Design review of a nanobody against 2-hydroxychromene-2-carboxylate isomerase

The target is 2-hydroxychromene-2-carboxylate isomerase from Alphaproteobacteria.

Target sequence: MSNPVLFYFDFSSPYGYFAAQKIDETVADFGRRVTWKPIMLGAAMKETGNVLLVDQPIKGDYCRRDWNRLARYMEVPWTMPDKFPIATLAAARAFYWLDDGDPALARKFADAAFHAYFGEGTDITEAETVADIAEPLGVDRDALLTAVQDPAIKERLKIETTQALEAGVFGSPFVIIDGEPFWGSDRLWMIRRWLKSGGW

Starting nanobody, numbered sequentially along the chain: QVQLAESGGGLVQPGGSLRLSCSASGGFSGFFILGWYRQAPGKQRELVASILNDPKGFTNYADSVKGRFTISRDNVEKRVYLEMNNLKPEDTAVYYCNAIRKLKHYWGQGTQVTVSS

A model of the two together, with the target as the first chain:
Amino acid sequence: MSNPVLFYFDFSSPYGYFAAQKIDETVADFGRRVTWKPIMLGAAMKETGNVLLVDQPIKGDYCRRDWNRLARYMEVPWTMPDKFPIATLAAARAFYWLDDGDPALARKFADAAFHAYFGEGTDITEAETVADIAEPLGVDRDALLTAVQDPAIKERLKIETTQALEAGVFGSPFVIIDGEPFWGSDRLWMIRRWLKSGGW
Amino acid sequence: QVQLAESGGGLVQPGGSLRLSCSASGGFSGFFILGWYRQAPGKQRELVASILNDPKGFTNYADSVKGRFTISRDNVEKRVYLEMNNLKPEDTAVYYCNAIRKLKHYWGQGTQVTVSS
Repeated sequence: MSNPVLFYFDFSSPYGYFAAQKIDETVADFGRRVTWKPIMLGAAMKETGNVLLVDQPIKGDYCRRDWNRLARYMEVPWTMPDKFPIATLAAARAFYWLDDGDPALARKFADAAFHAYFGEGTDITEAETVADIAEPLGVDRDALLTAVQDPAIKERLKIETTQALEAGVFGSPFVIIDGEPFWGSDRLWMIRRWLKSGGW
Repeated sequence: QVQLAESGGGLVQPGGSLRLSCSASGGFSGFFILGWYRQAPGKQRELVASILNDPKGFTNYADSVKGRFTISRDNVEKRVYLEMNNLKPEDTAVYYCNAIRKLKHYWGQGTQVTVSS
């Protein structure tokens, strides 16, 4: 029996959005399942001292060009949000609340939240907006709004973020397979080969 | 201005089937969540089914219709369908097509479905 594949991401991560499009199918061919783990990348970067690539002069220009061409290549919707990056506390909390009760629904919500933010350019900072995203998926609006303020759910997100840092996660997306780390959406081809061969 | 148009409603006996269809002026490109809602007299409008308009195509169904109804889309014909099987009198309602873009809901005018013995 294989351990789950851990997919760490921040909802405010463009490369996280692109990896999210493919990660489930990437590992499913090999009988593996993905556990999705939204984390607060800003908190992770503060603790490690890293600077976002998008905030660097030359590297930021490269990233914006790369996101545009990835979207064209992958044929996924892409609208660079006017507000970027943003704090995605409400979305991450909603994910964990849904995941406790219905992991499949949480996965659908994550897809919708990523789409709202990077597909359509909608600012998803506010809990009311998160509820607007989730409601057409059959989620009770008032229950979600209550849950994202629940101290236990807030603590769950903090614990998951801290555990990601302790496991060596330093960016988004970050995939851990049987203890082996893969950083970046440009590693999905390597993940496939790693699973096929058993590693090298 | 986006306009949604439903068709396929009507009168049917219990246990029967209907297929609702919805079209959008200009198609559904750019809408992320497509769905069907219904409203019985004196009741609030409720979600029946939804589908994410991306390659994954995830669907969601109200508990009351799971196993009997199927939402689908046809990107070539630019339509959204609701296949309704094993219809019950409780399914009697006006059915509305819904499409969501940038969190704004667009609605059709509705089509009546009546299930009577």

All structures and outcomes here are computed predictions, and none rests on a binding measurement.

1. Lys102His changes a CDR3 residue of the binder that lies against target Glu120 and hydrogen bonds to it through the backbone. The variant is a better predicted binder than the starting design and becomes the reference, the design on which further mutations are made. His102 keeps both interactions, while binder Lys56 loses contact with target Gln21. These contacts do not explain the gain.

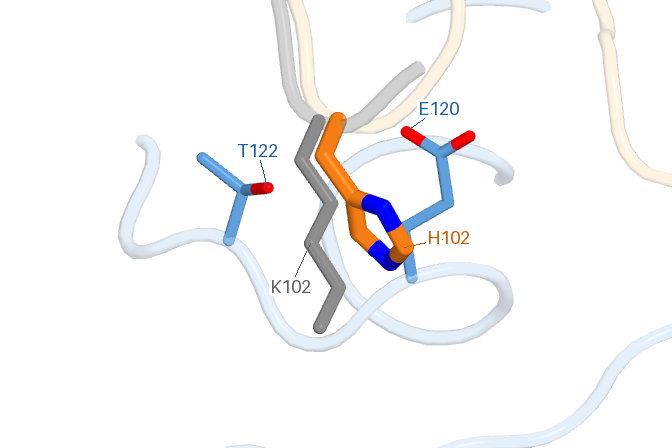
Lys102His beside target Glu120 and Thr122, with the old side chain in gray, the new one in orange and target residues in blue. Throughout, dashed lines are the polar contacts of just the one model drawn; the discussion ignores those that don't recur across predictions.

2. Phe32Tyr+Phe58Gly alters two binder rings: Phe32 in CDR1, which rests on target Ala112 and His115, and Phe58 in CDR2, which rests on target Lys108. The modelled interface improves, and both mutations are carried forward. Tyr32 keeps the old contacts and adds target Asp111, whereas Gly58 only grazes Lys108. Binder Leu47, Leu52 and Lys56 now meet target Pro136, Lys108 and Asp111 respectively, though binder Asn60 loses its hydrogen bond to Lys108. The added hydroxyl or a resettling of CDR2 could be responsible.

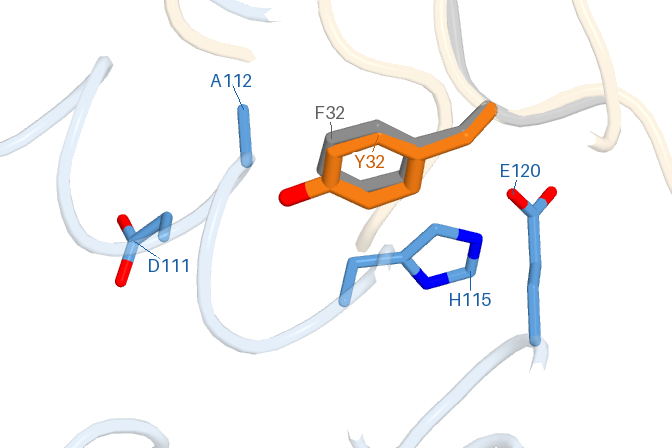
Phe32Tyr with target Asp111, Ala112, His115 and Glu120.

3. Tyr32Leu+Ile100Ser replaces the ring lying on target Asp111, Ala112 and His115, along with a CDR3 side chain that touches target Pro136. The result is a large predicted loss, and the reference stands. The variant cannot be placed on the target with confidence, so its contacts are unknown. Reducing nonpolar surface at two sites is a plausible cause, but this trial cannot apportion the loss.

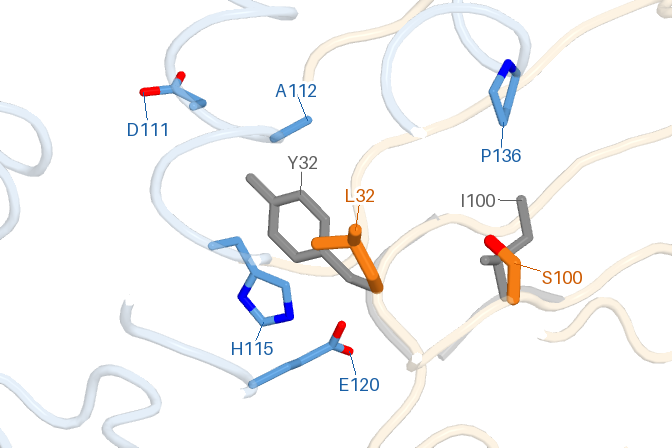
Tyr32Leu+Ile100Ser laid onto the reference's pose, with target Asp111, Ala112, His115 and Pro136.

4. Gly30Lys+Gly58Ala gives side chains to two binder glycines, the first in CDR1 just brushing target Glu120, the second just brushing target Lys108. The pair is predicted to be neutral and is not kept. Lys30 finds no lasting partner despite the nearby acid, while Ala58 sits against Lys108. Binder Asn60 and His102 gain hydrogen bonds, but binder Lys56 loses one, and binder Tyr32 and Leu52 lose some packing. These shifts may simply cancel.

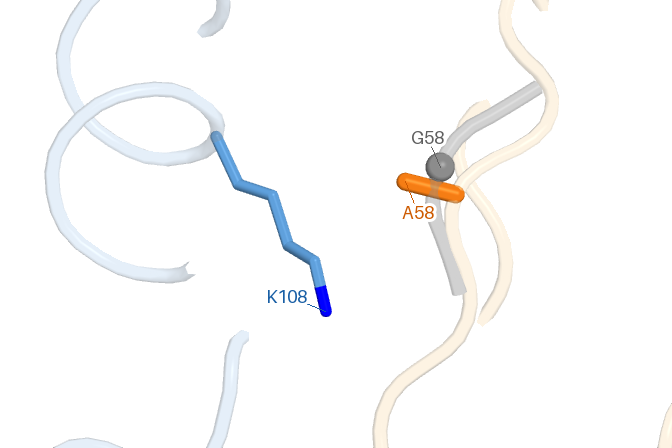
Gly58Ala with target Lys108.

5. Gly30Lys+Tyr32Leu again changes the glycine at the edge of target Glu120, now together with the tyrosine on target Asp111, Ala112 and His115. This is a far poorer predicted binder, so the reference is unchanged. Lys30 hardly reaches Glu120, and Leu32 touches target His115 and Ala116 but leaves Asp111 and Ala112. Binder Leu103 also slips from target Ile133 to Asp132. Since Lys30 is tolerated in trial 4 and Leu32 appears in both large losses, the leucine is the likelier cause, perhaps because a branched side chain cannot lie along the helix as a flat ring does.

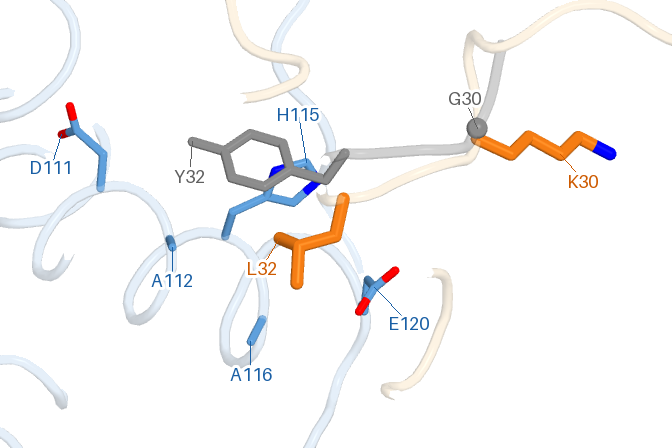
Gly30Lys+Tyr32Leu with target Asp111, Ala112, His115, Ala116 and Glu120.

6. Leu52Phe+Gly58Trp puts two aromatic residues into CDR2, where Leu52 leans on target Lys108 and Gly58 scarcely meets it. The predicted effect is positive, and this variant becomes the reference. Phe52 contacts target Lys108, Asp111 and Leu137, and Trp58 covers target Arg107, Lys108 and Asp111. Binder Tyr32 now hydrogen bonds to the Asp111 side chain and to the target backbone at Asp111 and Ala112, while binder Lys56 loses its bond to the backbone of target Ala20. Broad rings suit the long aliphatic stems and positive ends of lysine and arginine, which may account for the gain.

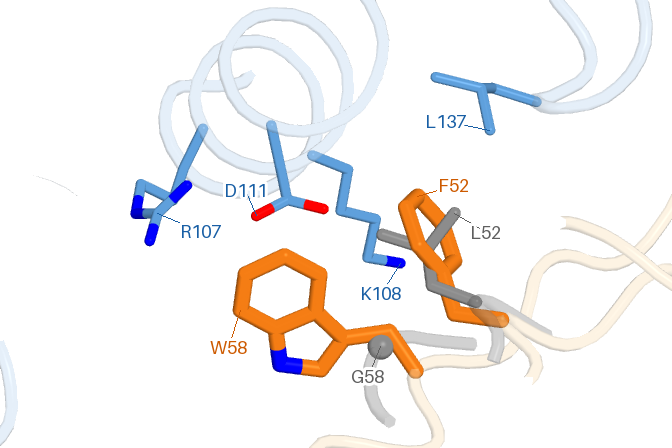
Leu52Phe+Gly58Trp with target Arg107, Lys108, Asp111 and Leu137.

7. Phe52Ser exchanges the ring touching target Lys108, Asp111 and Leu137 for a small polar group. Predicted binding is about the same, and the reference keeps Phe52. Ser52 makes no consistent contact, but binder Trp58 trades target Arg107 for Leu137, and binder Lys56 regains contacts with target Ala20 and Asp111. The ring at 52 thus looks dispensable when its neighbours can compensate, which suggests that Trp58 matters more in trial 6.

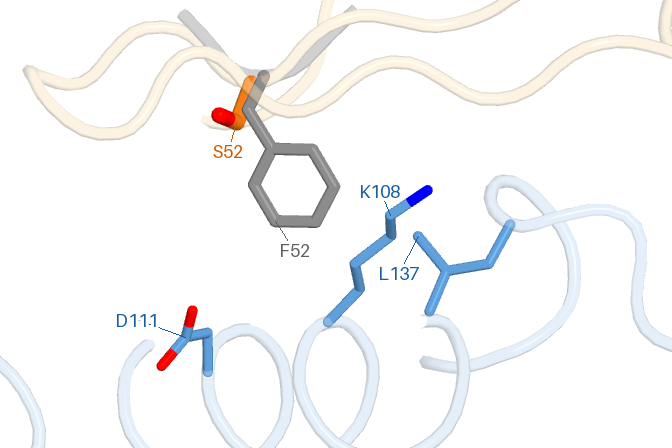
Phe52Ser with target Lys108, Asp111 and Leu137.

8. Tyr32His replaces the tyrosine that hydrogen bonds to target Asp111 and Ala112 and lies against Ala112 and His115. The mutation is predicted to be neutral and is not adopted. His32 loses the hydrogen bonds but preserves the packing, and binder Phe52 gains a contact with Ala112. The ring seems to count for more than the bonds.

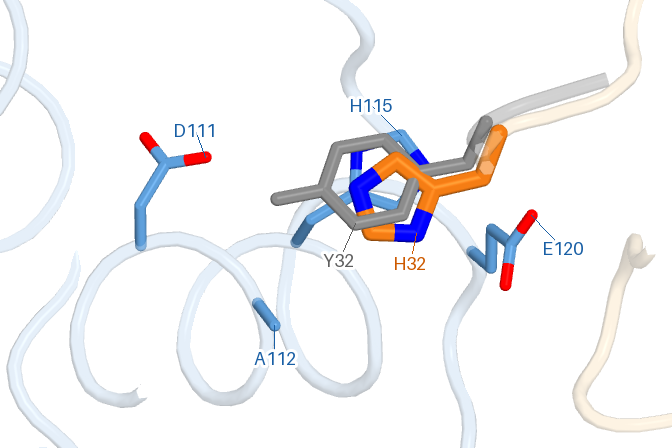
Tyr32His with target Asp111, Ala112, His115 and Glu120.

9. Ile100Val+His102Asn shrinks two CDR3 residues, which touch target Pro136 and Glu120 respectively. There is no clear predicted gain or loss, and the reference stays. Val100 no longer reliably reaches the target, so that contact with Pro136 appears expendable. Asn102 retains both the packing and the hydrogen bond with Glu120, as is reasonable for a bond made by the binder's backbone.

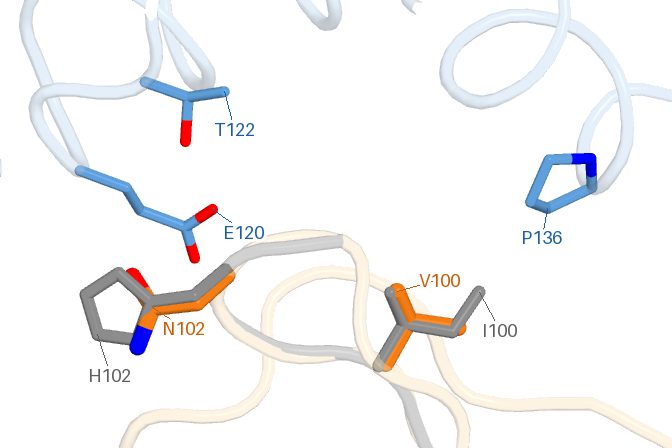
Ile100Val+His102Asn with target Glu120, Thr122 and Pro136.

10. Leu103Phe enlarges the CDR3 residue that sits on target Ile133. The modelled interface deteriorates sharply, and the mutation is dropped. Phe103 spreads over target Thr122, Thr129, Asp132 and Ile133, while neighbouring binder His102 loses its packing against target Glu120. The rigid ring may fit only by displacing the loop, so touching more of the target need not help.

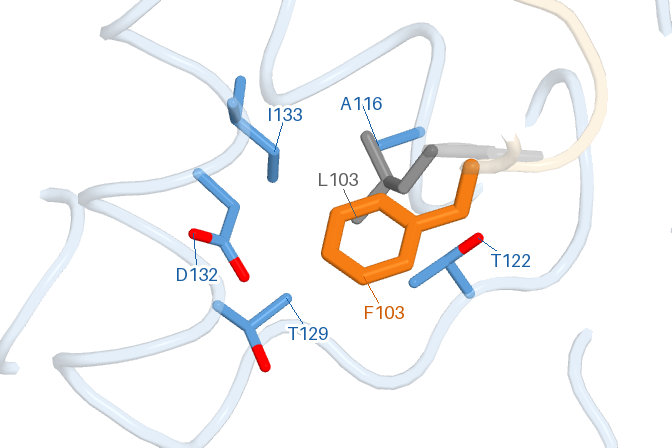
Leu103Phe with target Thr122, Thr129, Asp132 and Ile133.

11. Thr59Glu places an acid at a CDR2 position whose backbone hydrogen bonds to target Lys108. The predicted effect is negligible, and Thr59 is retained. Glu59 makes the same bond without forming a salt bridge to the lysine, and binder Phe52 picks up target Ala112. The side chain at 59 probably contributes little.

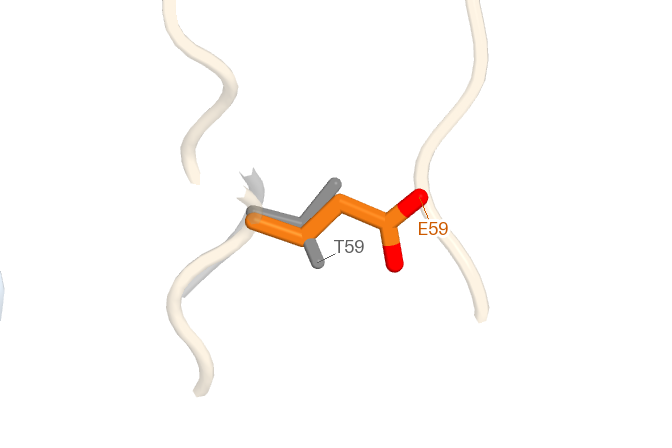
Thr59Glu, with no target residue near enough to be drawn.

12. Tyr32Phe removes only the hydroxyl from the residue that bonds to target Asp111 and Ala112 and rests on Ala112 and His115. The variant is a comparable predicted binder and does not replace the reference. As with histidine, the hydrogen bonds disappear, the packing survives and binder Phe52 reaches Ala112. This supports the ring as the important feature, and cautions against crediting the hydroxyl for trial 2.

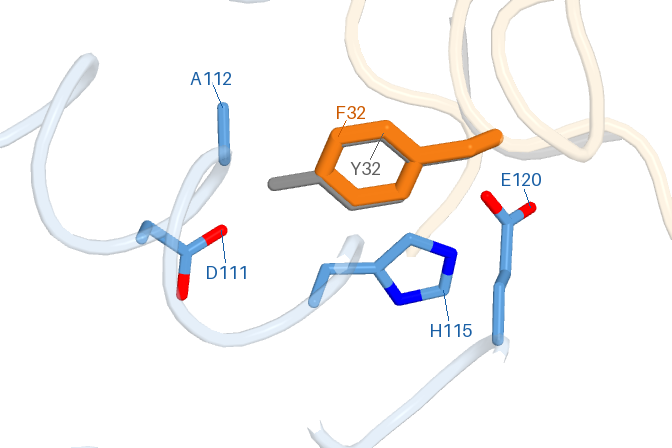
Tyr32Phe with target Asp111, Ala112, His115 and Glu120.

13. Ile33Phe+Leu103Phe introduces rings at a CDR1 residue touching target Pro136 and at the leucine on target Ile133. The pair is predicted to be strongly deleterious and is discarded. Phe33 meets target Ala112, Pro136 and Leu137, and Phe103 meets target Ala116 as well as its partners from trial 10. Binder Tyr32 loses its hydrogen bond to the Ala112 backbone. Leu103Phe alone gives a large predicted loss, so Phe33 evidently does not rescue it, but its own effect is unresolved.

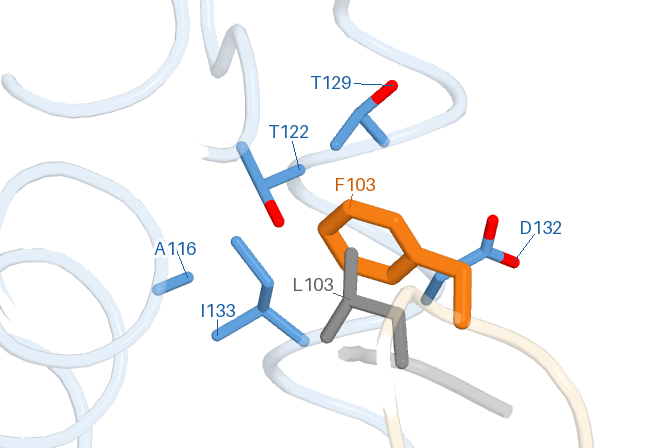
Leu103Phe with target Ala116, Thr122, Thr129, Asp132 and Ile133.

14. Ile100Phe+Leu103Met changes the CDR3 side chains on target Pro136 and Ile133. The modelled interface neither improves nor deteriorates appreciably, and the reference holds. Phe100 stays on Pro136, and Met103 touches target Thr122, Asp132 and Ile133. Methionine reaches much of the same surface as phenylalanine at 103, and its flexible chain may adapt where a ring cannot.

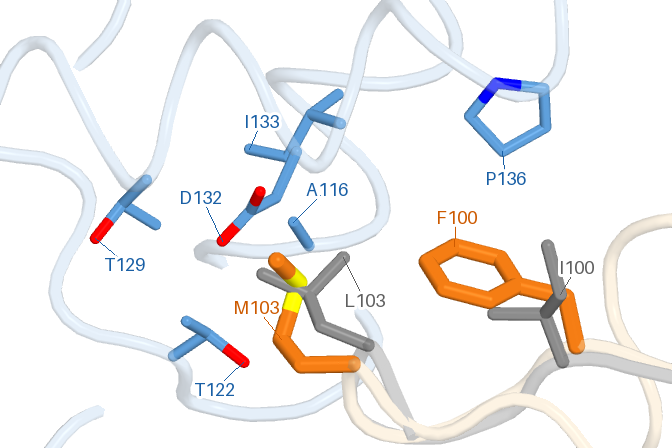
Ile100Phe+Leu103Met with target Thr122, Asp132, Ile133 and Pro136.

15. Gly30Asp+His102Asn mutates a glycine with no stable target contact and the histidine lying against target Glu120. Predicted binding is essentially unchanged, and neither mutation is kept. Asp30 also lacks a steady partner, and Asn102 again keeps the packing and backbone bond with Glu120. Position 30 appears peripheral enough to accept either charge.

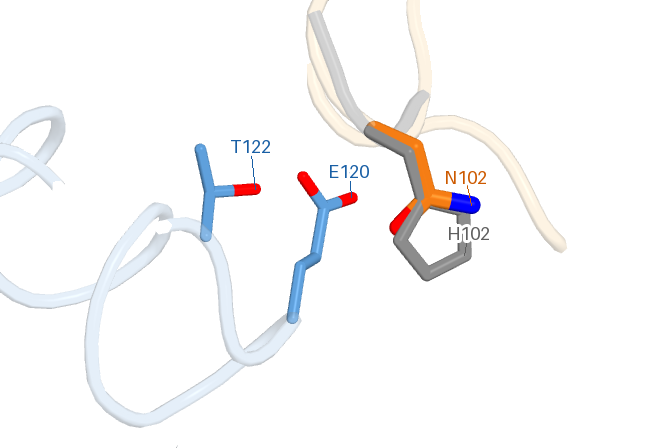
His102Asn with target Glu120 and Thr122.

16. Tyr32Asp substitutes a short acid for the ring engaging target Asp111, Ala112 and His115. The predicted effect is negative, so Tyr32 remains. Asp32 touches and hydrogen bonds to His115, but loses Asp111 and Ala112 and sits close to the negative charge of target Glu120. Lost ring packing and charge repulsion probably outweigh the new bond.

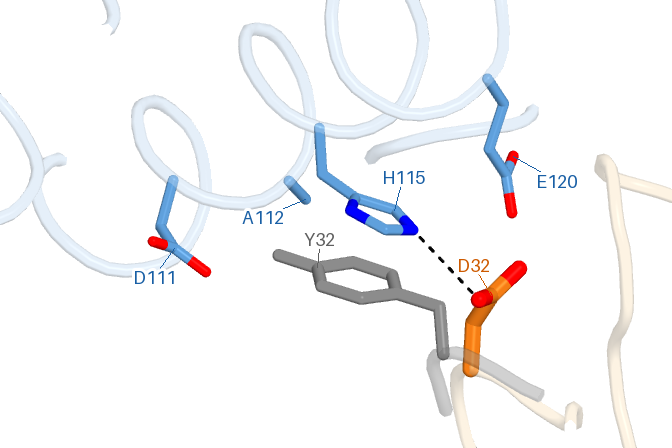
Tyr32Asp with target Asp111, Ala112, His115 and Glu120.

17. Tyr32Arg+Asp54Leu puts a positive charge in place of the same ring on target Ala112 and His115, and removes a CDR2 acid lying near the like-charged target Asp111. The outcome is a predicted loss, and the reference is retained. Arg32 moves to target Pro77 and Glu120, and Leu54 meets Pro77 and His115. Binder Phe52 leaves target Lys108 and Leu137 for His115, and binder Tyr37 loses its packing on target Glu135. Losing the ring at 32 may let the binder shift, although the two mutations are not tested separately.

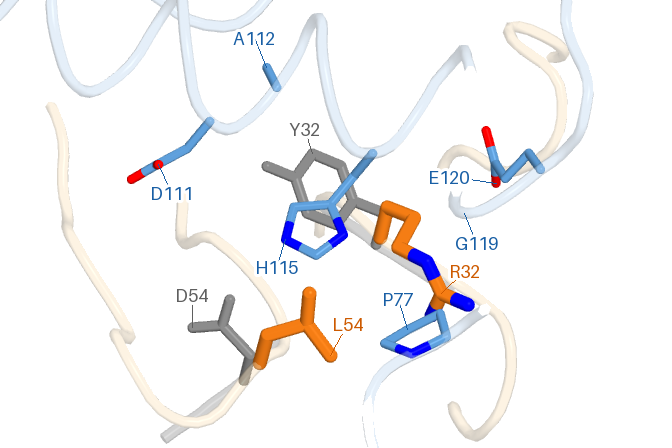
Tyr32Arg+Asp54Leu with target Pro77, Asp111, Ala112, His115 and Glu120.

The best design overall is the reference from trial 6, a far better predicted binder than the start, with a confidently modelled interface. Relative to the start it carries Phe32Tyr+Leu52Phe+Phe58Trp+Lys102His.

Final sequence: QVQLAESGGGLVQPGGSLRLSCSASGGFSGFYILGWYRQAPGKQRELVASIFNDPKGWTNYADSVKGRFTISRDNVEKRVYLEMNNLKPEDTAVYYCNAIRHLKHYWGQGTQVTVSS

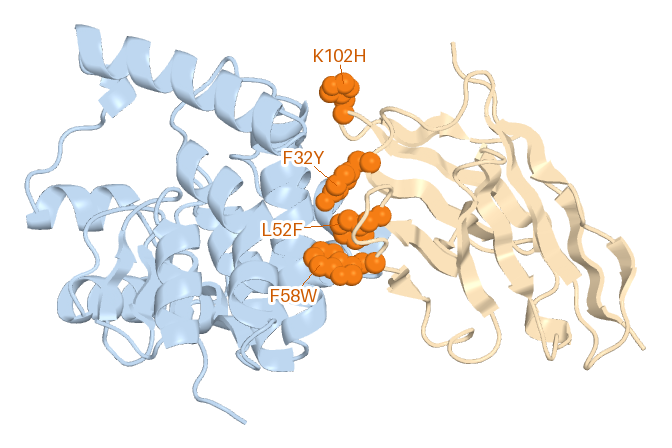
The whole final complex, with the target in pale blue, the binder in pale orange and the side chains that differ from the start as orange spheres.

Against this target, the predictions favor a flat aromatic ring at binder position 32, lying on target Ala112 and His115. Tyrosine, phenylalanine and histidine all serve, whereas every variant with leucine, aspartate or arginine there is a poorer predicted binder. At binder position 103, against target Ile133, they favor leucine or flexible methionine, and phenylalanine is the residue to avoid. In CDR2 they favor Trp58 over target Arg107, Lys108 and Asp111, introduced together with Phe52, which can shrink to serine with little effect.

The modelled interface also rests on target Glu135, Pro136 and Leu137, held by binder Ile33, Tyr37, Leu47, Ser50 and Asn60, though alternatives there are mostly untested. Binder positions 59 and 102 hydrogen bond through their backbones and allow some variety, with histidine preferred to lysine at 102 and asparagine comparable to histidine. Position 100 accepts nonpolar side chains of different sizes, and charge at 30 or 59 brings no evident predicted benefit. Extra contacts alone are a poor guide: the predictions favor side chains that fit while leaving the ring at 32 and the CDR3 loop in place.